Q: A tyrosine on one of the target's helices faces the antibody's loops, with a tryptophan nearby. What are the two molecules?

A: The target is an ANR family transcriptional regulator from Budvicia aquatica, possibly just one domain of it. The binder is an antibody Fv, with its heavy chain (HC) and light chain (LC) each numbered sequentially. Every structure and binding effect here is computed, not measured.

Q: I will start from these sequences.

Target: MMSQRVLTWSGSNYSELARVAAEKERAHDWVEAITQWEQAAYMAKFPENRAWATARAEACRHRCAQTRRGLT

Starting binder: VH: EVQLVESGGGVVQPGRSLRLSCAASGFIFFVSSMHWVRQAPGKGPEWVAVIQLNPSNKHSADSVKGRFTISRDNSFNTLYLQMNSLGPEDTAVYYCARFELAIGPNRNGKDGHFWGQGTLVTVSS VL: QSVLTQPPSVSGAPGQRVTISCTGSSSNSLSGGRVHWYQQLPGRAPKLLIFDDDNRPSGVPDRFSGSKSGTSASLAITGLQTEDEAYYYCQSRDVSPYRWVFGGGTKVTVL

A model of the two together, with the target as the first chain:
């Protein structure tokens, strides 16, 4: 059973980090989604994955800001 | 145009305290990890502390652990560094900074890594 | 504290190529991380020059380039110009313990 705690990047690869990030994003857990996407981007070996993960982190930042201001 | 403006530096005696402030603008502050970095005269930069966007996630360098506390006020887009028990080894220019773990090849780096101009702290008798 | 090792200085004549190494340590080998490079002019804050090993921010001339291989990263300056005389620092992050680390810096002198 998977914990709801943030995975550490120690011992994790891009695919695991990105999957968790996407789950947090779909759940609108923006702070954790941003954290996990940044960790995925850091661990990414391929430029395409790094570009994707950084773009998702930024999208989550904007969504989080819109939610805080009530502009969803 | 990201701006980070530090203040609160000055000359203090050993053993005293100072609180530094950093006013932030031009980016979404409350979802950004924020850092303090210092640079002693004639030396390279030394990372001091981070406060992440989840504010319970804080880390600091061993050299300042227990003496310095990083904090933030997201309502006023302000980062703080409380510095207690200051010694001569703490003399440095202190920079407020925004760092990301990775920026990505499709982004301009200025959006992910940015420094203020610094505030000087001198610990001297 | 410098965890990353850089030569203290390098020099070159105008138009030449210089390189600056940044070597990891047992606590930060660089192979699993991202390396950033900064240029610092006297009296100024460091300015991001290269990010994520080999990417240039807009406004940085293409004569600056970065690379990383194994436990070492390198900054190259081709077509060296007098305004390139500055201090250069590499930066990376340790995974455990969590901390950001810098190299000790390299003074580039243009002869």
């Amino acid at each position: 059973m998977m914990s709801q705690r943030v995975l550490t990047w120690s011992g994790s690869n891009y695919s695991e980090l990105a999957r968790v990030a996407a789950e947090k994003e779909r759940a609108h857990d923006w702070v954790e989604a941003i954290t996990q996407w940044e960790q995925a981007a850091y661990m990414a070996k391929f430029p395409e994955n790094r570009a994707w993960a950084t773009a998702r982190a930024e999208a989550c930042r904007h969504r989080c800001a819109q939610t805080r201001r009530g502009l969803t | 145009e990201v701006q980070l403006v530090e203040s609160g530096g000055g000359v203090v005696q050993p053993g005293r305290s100072l609180r530094l402030s950093c006013a932030a603008s031009g980016f979404i502050f409350f979802v950004s990890s924020m850092h303090w970095v210092r640079q002693a005269p004639g030396k390279g930069p030394e990372w001091v502390a981070v406060i992440q966007l989840n504010p319970s996630n804080k880390h600091s360098a061993d050299s300042v652990k227990g003496r310095f506390t990083i904090s933030r006020d997201n309502s006023f887009n302000t980062l703080y560094l409380q510095m207690n028990s200051l010694g001569p080894e703490d003399t440095a220019v202190y920079y407020c900074a925004r760092f990301e773990l990775a920026i990505g090849p499709n982004r301009n780096g200025k959006d992910g890594h940015f420094w203020g101009q610094g505030t000087l702290v001198t610990v001297s008798s | 504290q410098s965890v990353l090792t850089q030569p203290p200085s390098v020099s070159g004549a105008p138009g030449q190529r210089v390189t600056i190494s940044c070597t990891g340590s047992s606590s930060n080998s660089l192979s699993g991380g991202r390396v950033h490079w900064y240029q610092q002019l006297p009296g100024r804050a460091p300015k991001l020059l290269i990010f994520d090993d080999d990417n240039r921010p807009s406004g940085v001339p293409d004569r600056f380039s970065g690379s990383k291989s194994g436990t070492s990263a390198s900054l190259a300056i081709t077509g060296l110009q007098t305004e390139d005389e500055a201090y250069y620092y590499c930066q990376s992050r340790d995974v455990s313990p969590y901390r950001w680390v810098f190299g000790g810096g390299t003074k580039v002198t243009v002869l």

Each design is compared with the parent, the best design so far. What does LC Val95Ile, in CDR-L3, do?

A: Predicted affinity is about unchanged. Valine only grazes target Trp9, and the slightly larger isoleucine finds no lasting contact, so little seems to be at stake.

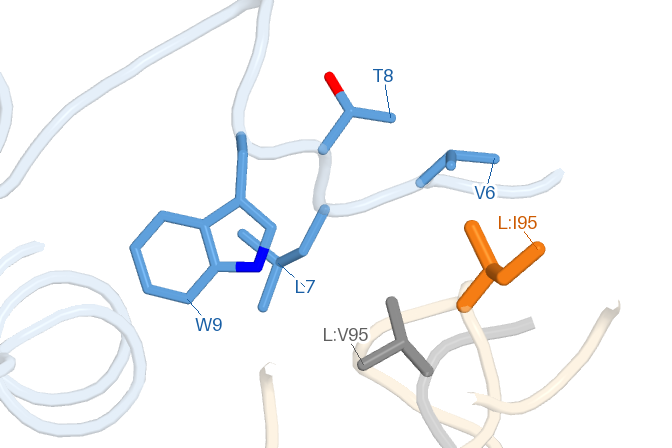
LC Val95Ile near target Trp9, with the old side chain in gray, the new one in orange and target residues in blue. Throughout, dashed lines are the polar contacts of just the one model drawn; only those that persist from model to model count as bonds in the text.

Q: What about HC Pro105Glu, in CDR-H3?

A: It brings a large predicted loss. Proline rests against target Arg50 and Ala51, whereas the glutamate design cannot be placed reliably. An acid might seem suited to a nearby arginine, but the mutation removes a nonpolar ring that restrains the backbone, which may matter more.

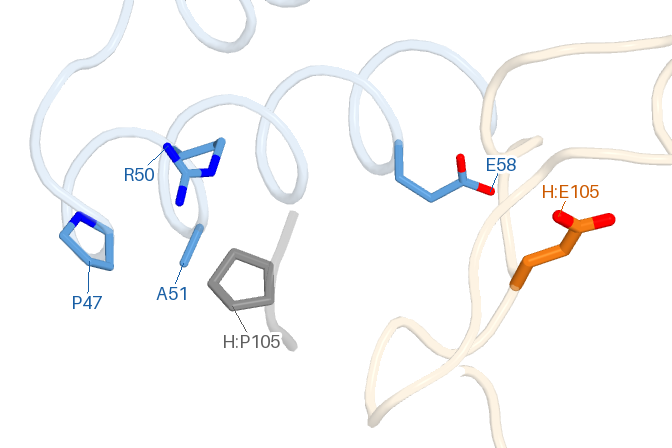
HC Pro105Glu laid onto the parent's pose, with target Pro47, Arg50, Ala51 and Glu58.

Q: And LC Gly32Asn, in CDR-L1?

A: It scores level with the parent. Glycine and asparagine both just brush target Tyr42, so the added amide gains no clear partner.

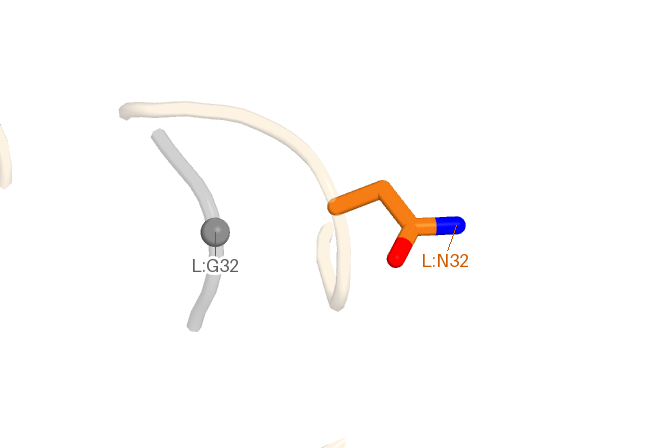
LC Gly32Asn, with no target residue close enough to be drawn.

Q: How does LC Val95Phe fare?

A: There is no clear predicted change. The phenyl ring does settle against target Trp9, which valine hardly reaches, but that closer contact yields no evident benefit.

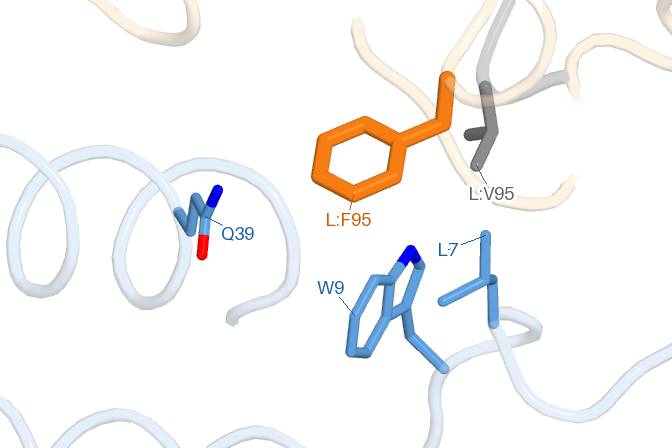
LC Val95Phe with target Leu7, Trp9 and Gln39.

Q: What happens with HC Leu53Asp, in CDR-H2?

A: Predicted affinity is far lower. Leucine covers target Val31 and Ile34, and with aspartate the model finds no dependable binding arrangement. A short, charged side chain is probably a poor match for this greasy patch, where it would shed water without gaining a partner.

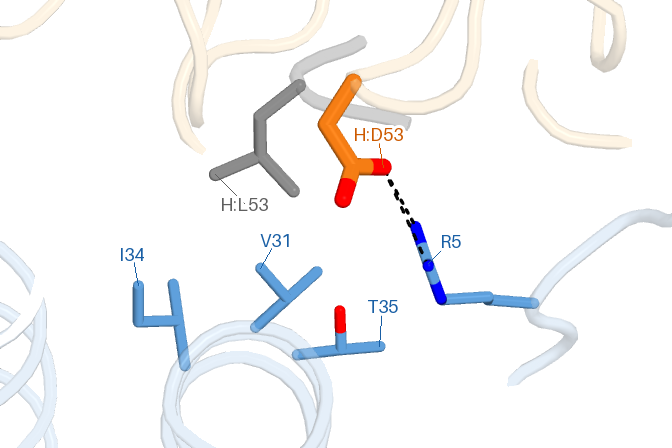
HC Leu53Asp with target Arg5, Val31, Ile34 and Thr35.

Q: What does HC Leu101Tyr do in CDR-H3?

A: It scores below the parent. Leucine nestles among target Trp9, Glu38, Gln39 and Tyr42; tyrosine keeps the others but loses Trp9. LC Arg34 also loses its hydrogen bond to the target Tyr42 backbone, while LC Asp52 gains a salt bridge with target Arg50. The flat, larger ring may fit this space less well than branched leucine.

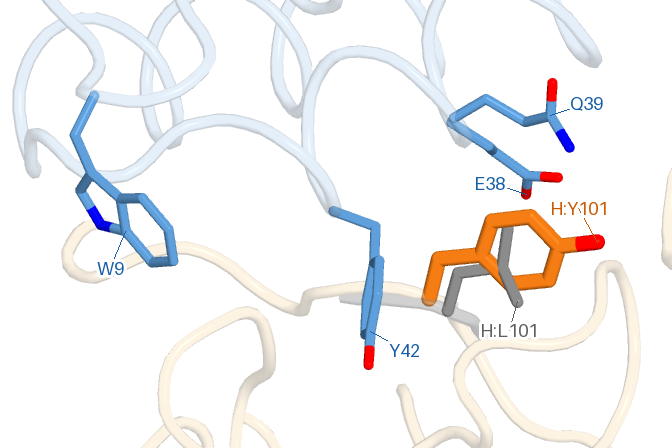
HC Leu101Tyr with target Trp9, Glu38, Gln39 and Tyr42.

Q: And LC Val95Leu?

A: The prediction stays about even. Leucine skims target Trp9 much as valine does. This position appears to tolerate a range of hydrophobic shapes without preferring any.

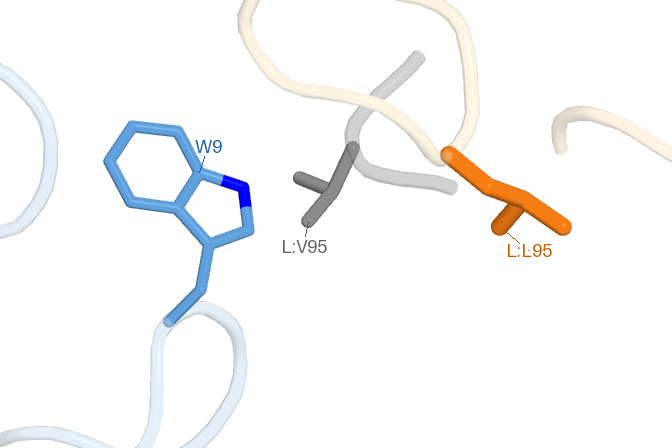
LC Val95Leu with target Trp9.

Q: What about LC Ser92Trp, also in CDR-L3?

A: It scores on a par with the parent. Despite its bulk, tryptophan has only the same glancing contact with target Tyr42 that serine has.

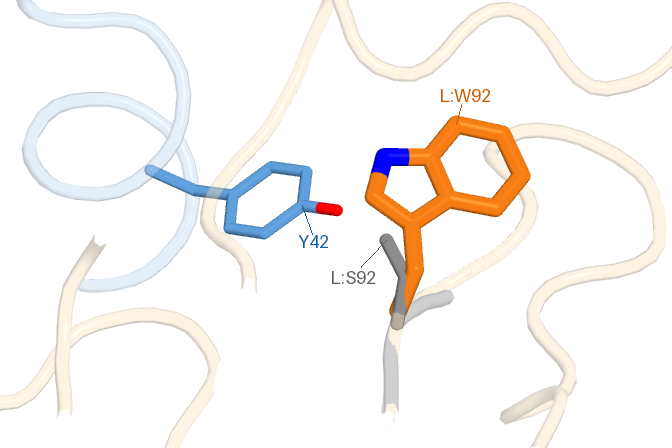
LC Ser92Trp with target Tyr42.

Q: How does HC Ile28Glu, in CDR-H1, compare?

A: Predicted affinity holds about steady. Isoleucine touches target His62 and Ala65; glutamate keeps Ala65, gives up His62 and forms a salt bridge with target Arg69. Elsewhere, HC Pro105 leaves target Ala51, and LC Arg34 loses its hydrogen bond to the target Tyr42 backbone. The gains and losses may cancel.

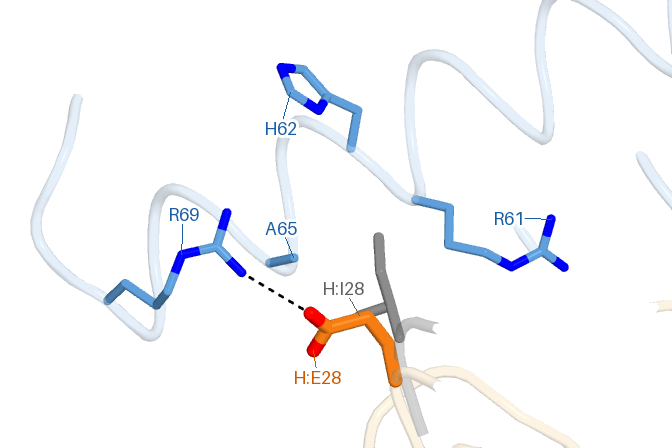
HC Ile28Glu with target Arg61, His62, Ala65 and Arg69.

Q: What comes of HC Pro105Gly?

A: A predicted loss, though a smaller one than with glutamate. Again the placement is too uncertain to say what replaces proline's contacts with target Arg50 and Ala51. Since glycine is uncharged, charge alone cannot explain both results; the ring's surface or stiffness is the likelier common factor.

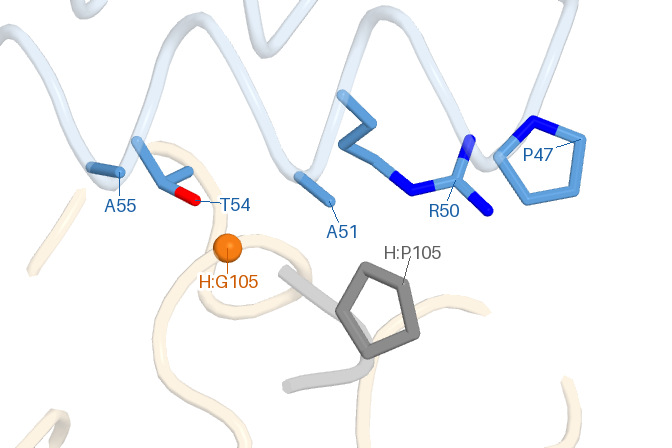
HC Pro105Gly laid onto the parent's pose, with target Pro47, Arg50, Ala51 and Thr54.

Q: And LC Gly33Gln, in CDR-L1?

A: It scores about the same as the parent. Glutamine hydrogen-bonds to target Tyr42, which glycine scarcely meets, but LC Arg34 loses its bond to that residue's backbone. HC Glu100 also loses its salt bridge with target Arg61, while escaping the like charge of target Glu38. This looks like an even exchange.

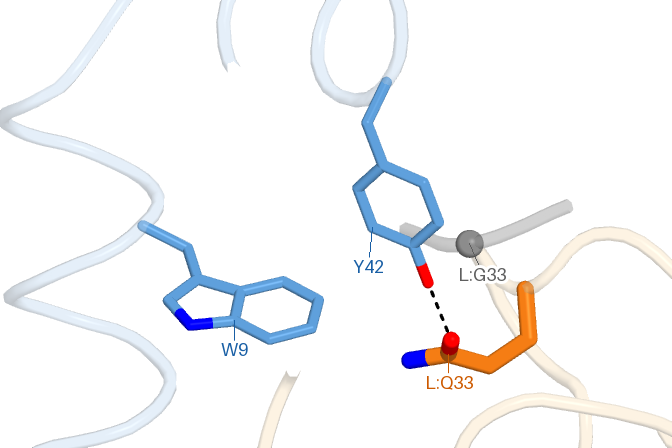
LC Gly33Gln with target Trp9 and Tyr42.

Q: What does LC Arg93Phe do in CDR-L3?

A: It gives a large predicted gain and becomes the parent. Arginine lies against target Trp9 and makes a backbone hydrogen bond to target Tyr42. Phenylalanine keeps both interactions and also presses against Tyr42. LC Val95 now reaches that tyrosine too, while LC Arg34 loses its hydrogen bond and close contact with it. An uncharged ring probably suits these aromatic neighbours better than a flexible, charged side chain that is costly to take out of water.

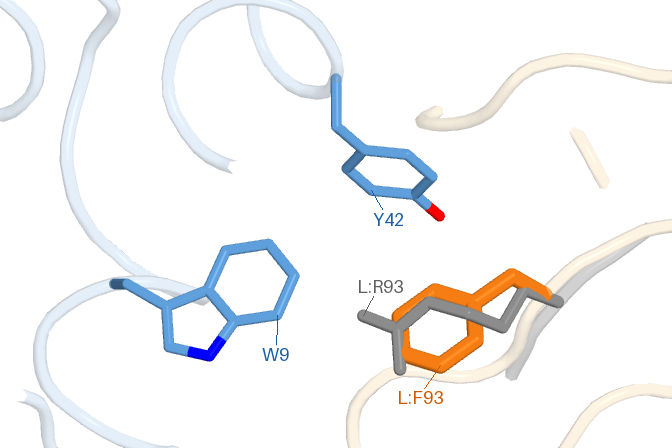
LC Arg93Phe with target Trp9 and Tyr42.

Q: With LC Phe93 in place, what about HC Leu101Thr?

A: It scores far below the parent. Threonine retains target Tyr42 but loses leucine's contacts with target Trp9, Glu38 and Gln39. A new hydrogen bond from LC Arg34 to the target Ala44 backbone does not make up for it. With tyrosine too large or flat and threonine too short or polar, the space seems to want leucine's shape.

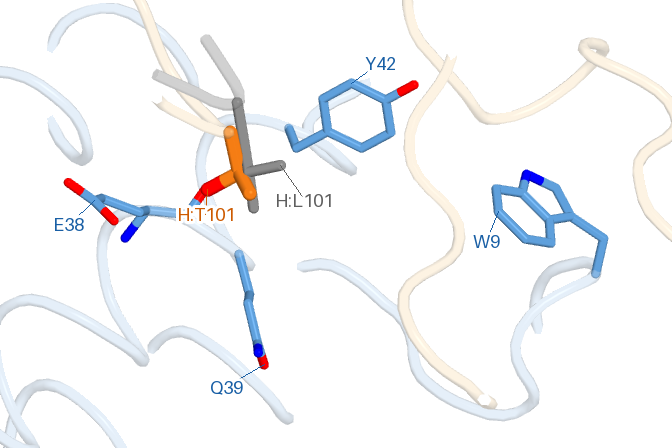
HC Leu101Thr with target Trp9, Glu38, Gln39 and Tyr42.

Q: And HC Asn54Met, in CDR-H2?

A: Predicted affinity hardly moves. Methionine leans on target Val31, which asparagine only grazes. HC Leu53 already covers that residue, so more nonpolar contact may add little.

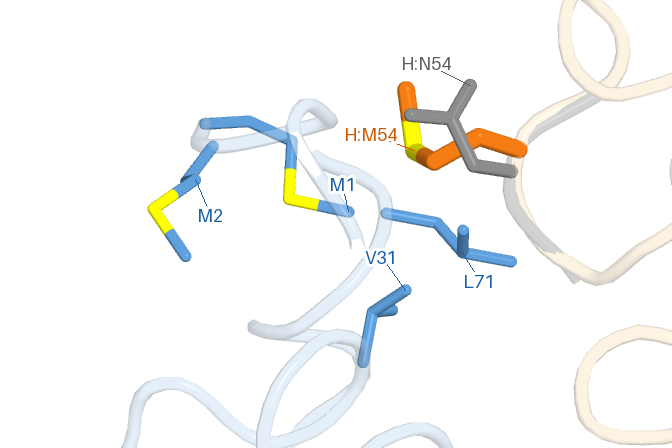
HC Asn54Met with target Met1, Met2, Val31 and Leu71.

Q: How does LC Leu30Ile, in CDR-L1, fare?

A: It roughly ties with the parent. Neither residue has a persistent contact with the target, and the two are chemically alike.

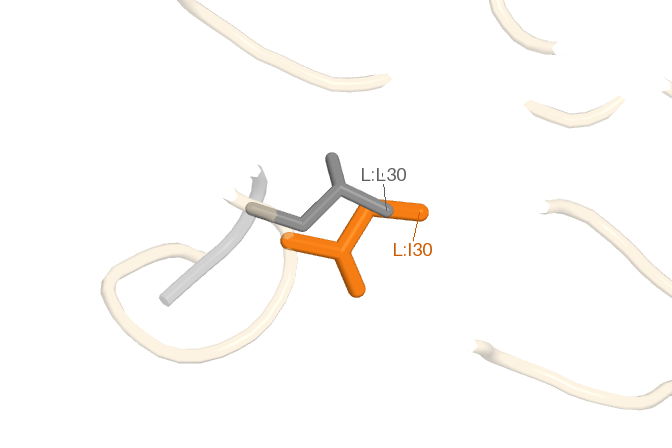
LC Leu30Ile, with no target residue near enough to be drawn.

Q: What happens with HC Ser32Tyr, in CDR-H1?

A: Predicted affinity is higher, and this design becomes the parent, keeping LC Phe93. Serine has no stable contact with the target, whereas tyrosine lies against target Arg61, and aromatic rings pair well with arginine's flat, positive end. The binder also shifts: HC Val31 leaves target Ile34, and HC Arg98 and Arg107 no longer sit close to the like-charged Arg61. The gain could come from the new contact, the eased repulsion or both.

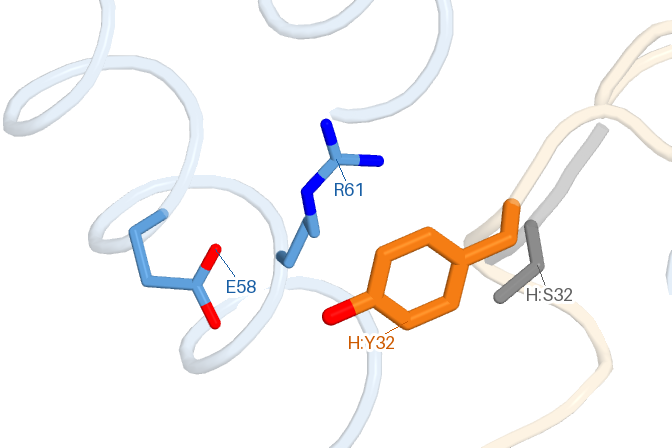
HC Ser32Tyr with target Glu58 and Arg61.

Q: What about HC Phe30His, in the same loop?

A: There is no clear predicted gain or loss. Phenylalanine spans target Cys64, Ala65, Arg68 and Leu71, while the smaller, more polar histidine keeps only Arg68. The contacts do not explain why giving up so much costs so little.

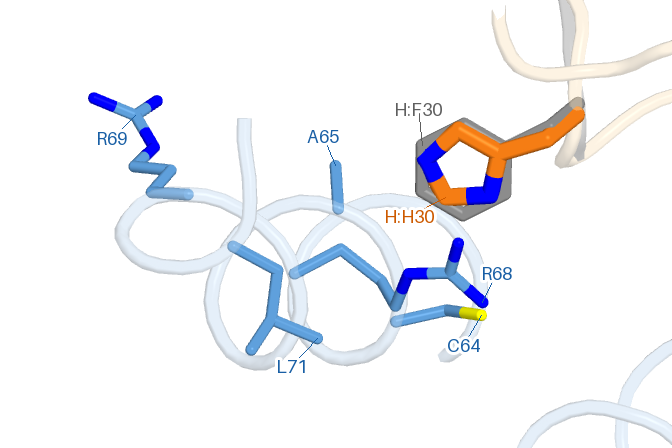
HC Phe30His with target Cys64, Ala65, Arg68 and Leu71.

Q: And LC Gly33Asn?

A: It scores alongside the parent. Like glutamine, asparagine turns glycine's faint contact with target Tyr42 into a hydrogen bond, and again no predicted benefit follows. The bond may merely replace one with water.

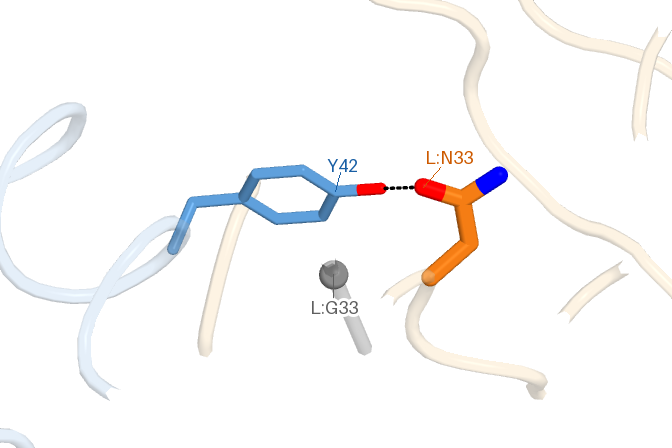
LC Gly33Asn with target Tyr42.

Q: Which design is best overall?

A: The one carrying just LC Arg93Phe and HC Ser32Tyr. Its predicted affinity is far higher than the starting design's, and its interface is modelled with confidence.

Final binder: VH: EVQLVESGGGVVQPGRSLRLSCAASGFIFFVYSMHWVRQAPGKGPEWVAVIQLNPSNKHSADSVKGRFTISRDNSFNTLYLQMNSLGPEDTAVYYCARFELAIGPNRNGKDGHFWGQGTLVTVSS VL: QSVLTQPPSVSGAPGQRVTISCTGSSSNSLSGGRVHWYQQLPGRAPKLLIFDDDNRPSGVPDRFSGSKSGTSASLAITGLQTEDEAYYYCQSFDVSPYRWVFGGGTKVTVL

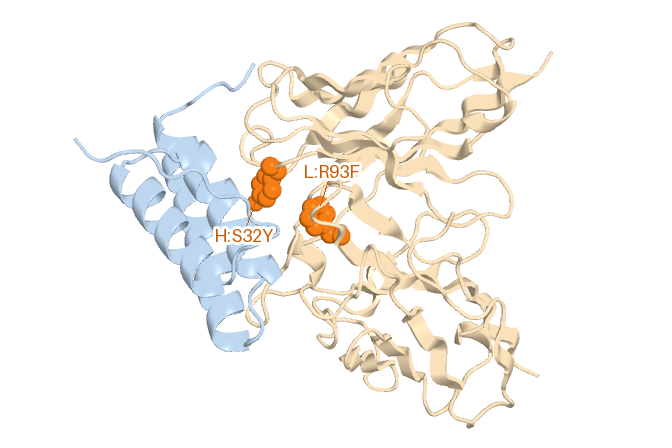
The whole final complex, with the target in pale blue, the binder in pale orange and the side chains that differ from the start as orange spheres.

Q: So what does this target want from a binder?

A: The predictions favor close, uncharged contact around target Trp9 and Tyr42, from phenylalanine at LC 93 and leucine at HC 101. They also favor hydrophobic leucine at HC 53 over target Val31 and Ile34, and proline at HC 105 beside target Ala51. At target Arg61 they favor tyrosine at HC 32, possibly helped by keeping the binder's arginines away. That target arginine also makes a salt bridge with HC Glu100 and a backbone hydrogen bond with HC Val31, though neither position is varied here.

The predictions argue against aspartate at HC 53, tyrosine or threonine at HC 101, and glutamate or glycine at HC 105. Extra hydrophobic bulk at LC 92, LC 95 or HC 54, a hydrogen bond from LC 33 and a salt bridge from HC 28 are all tolerated, but none brings a predicted gain.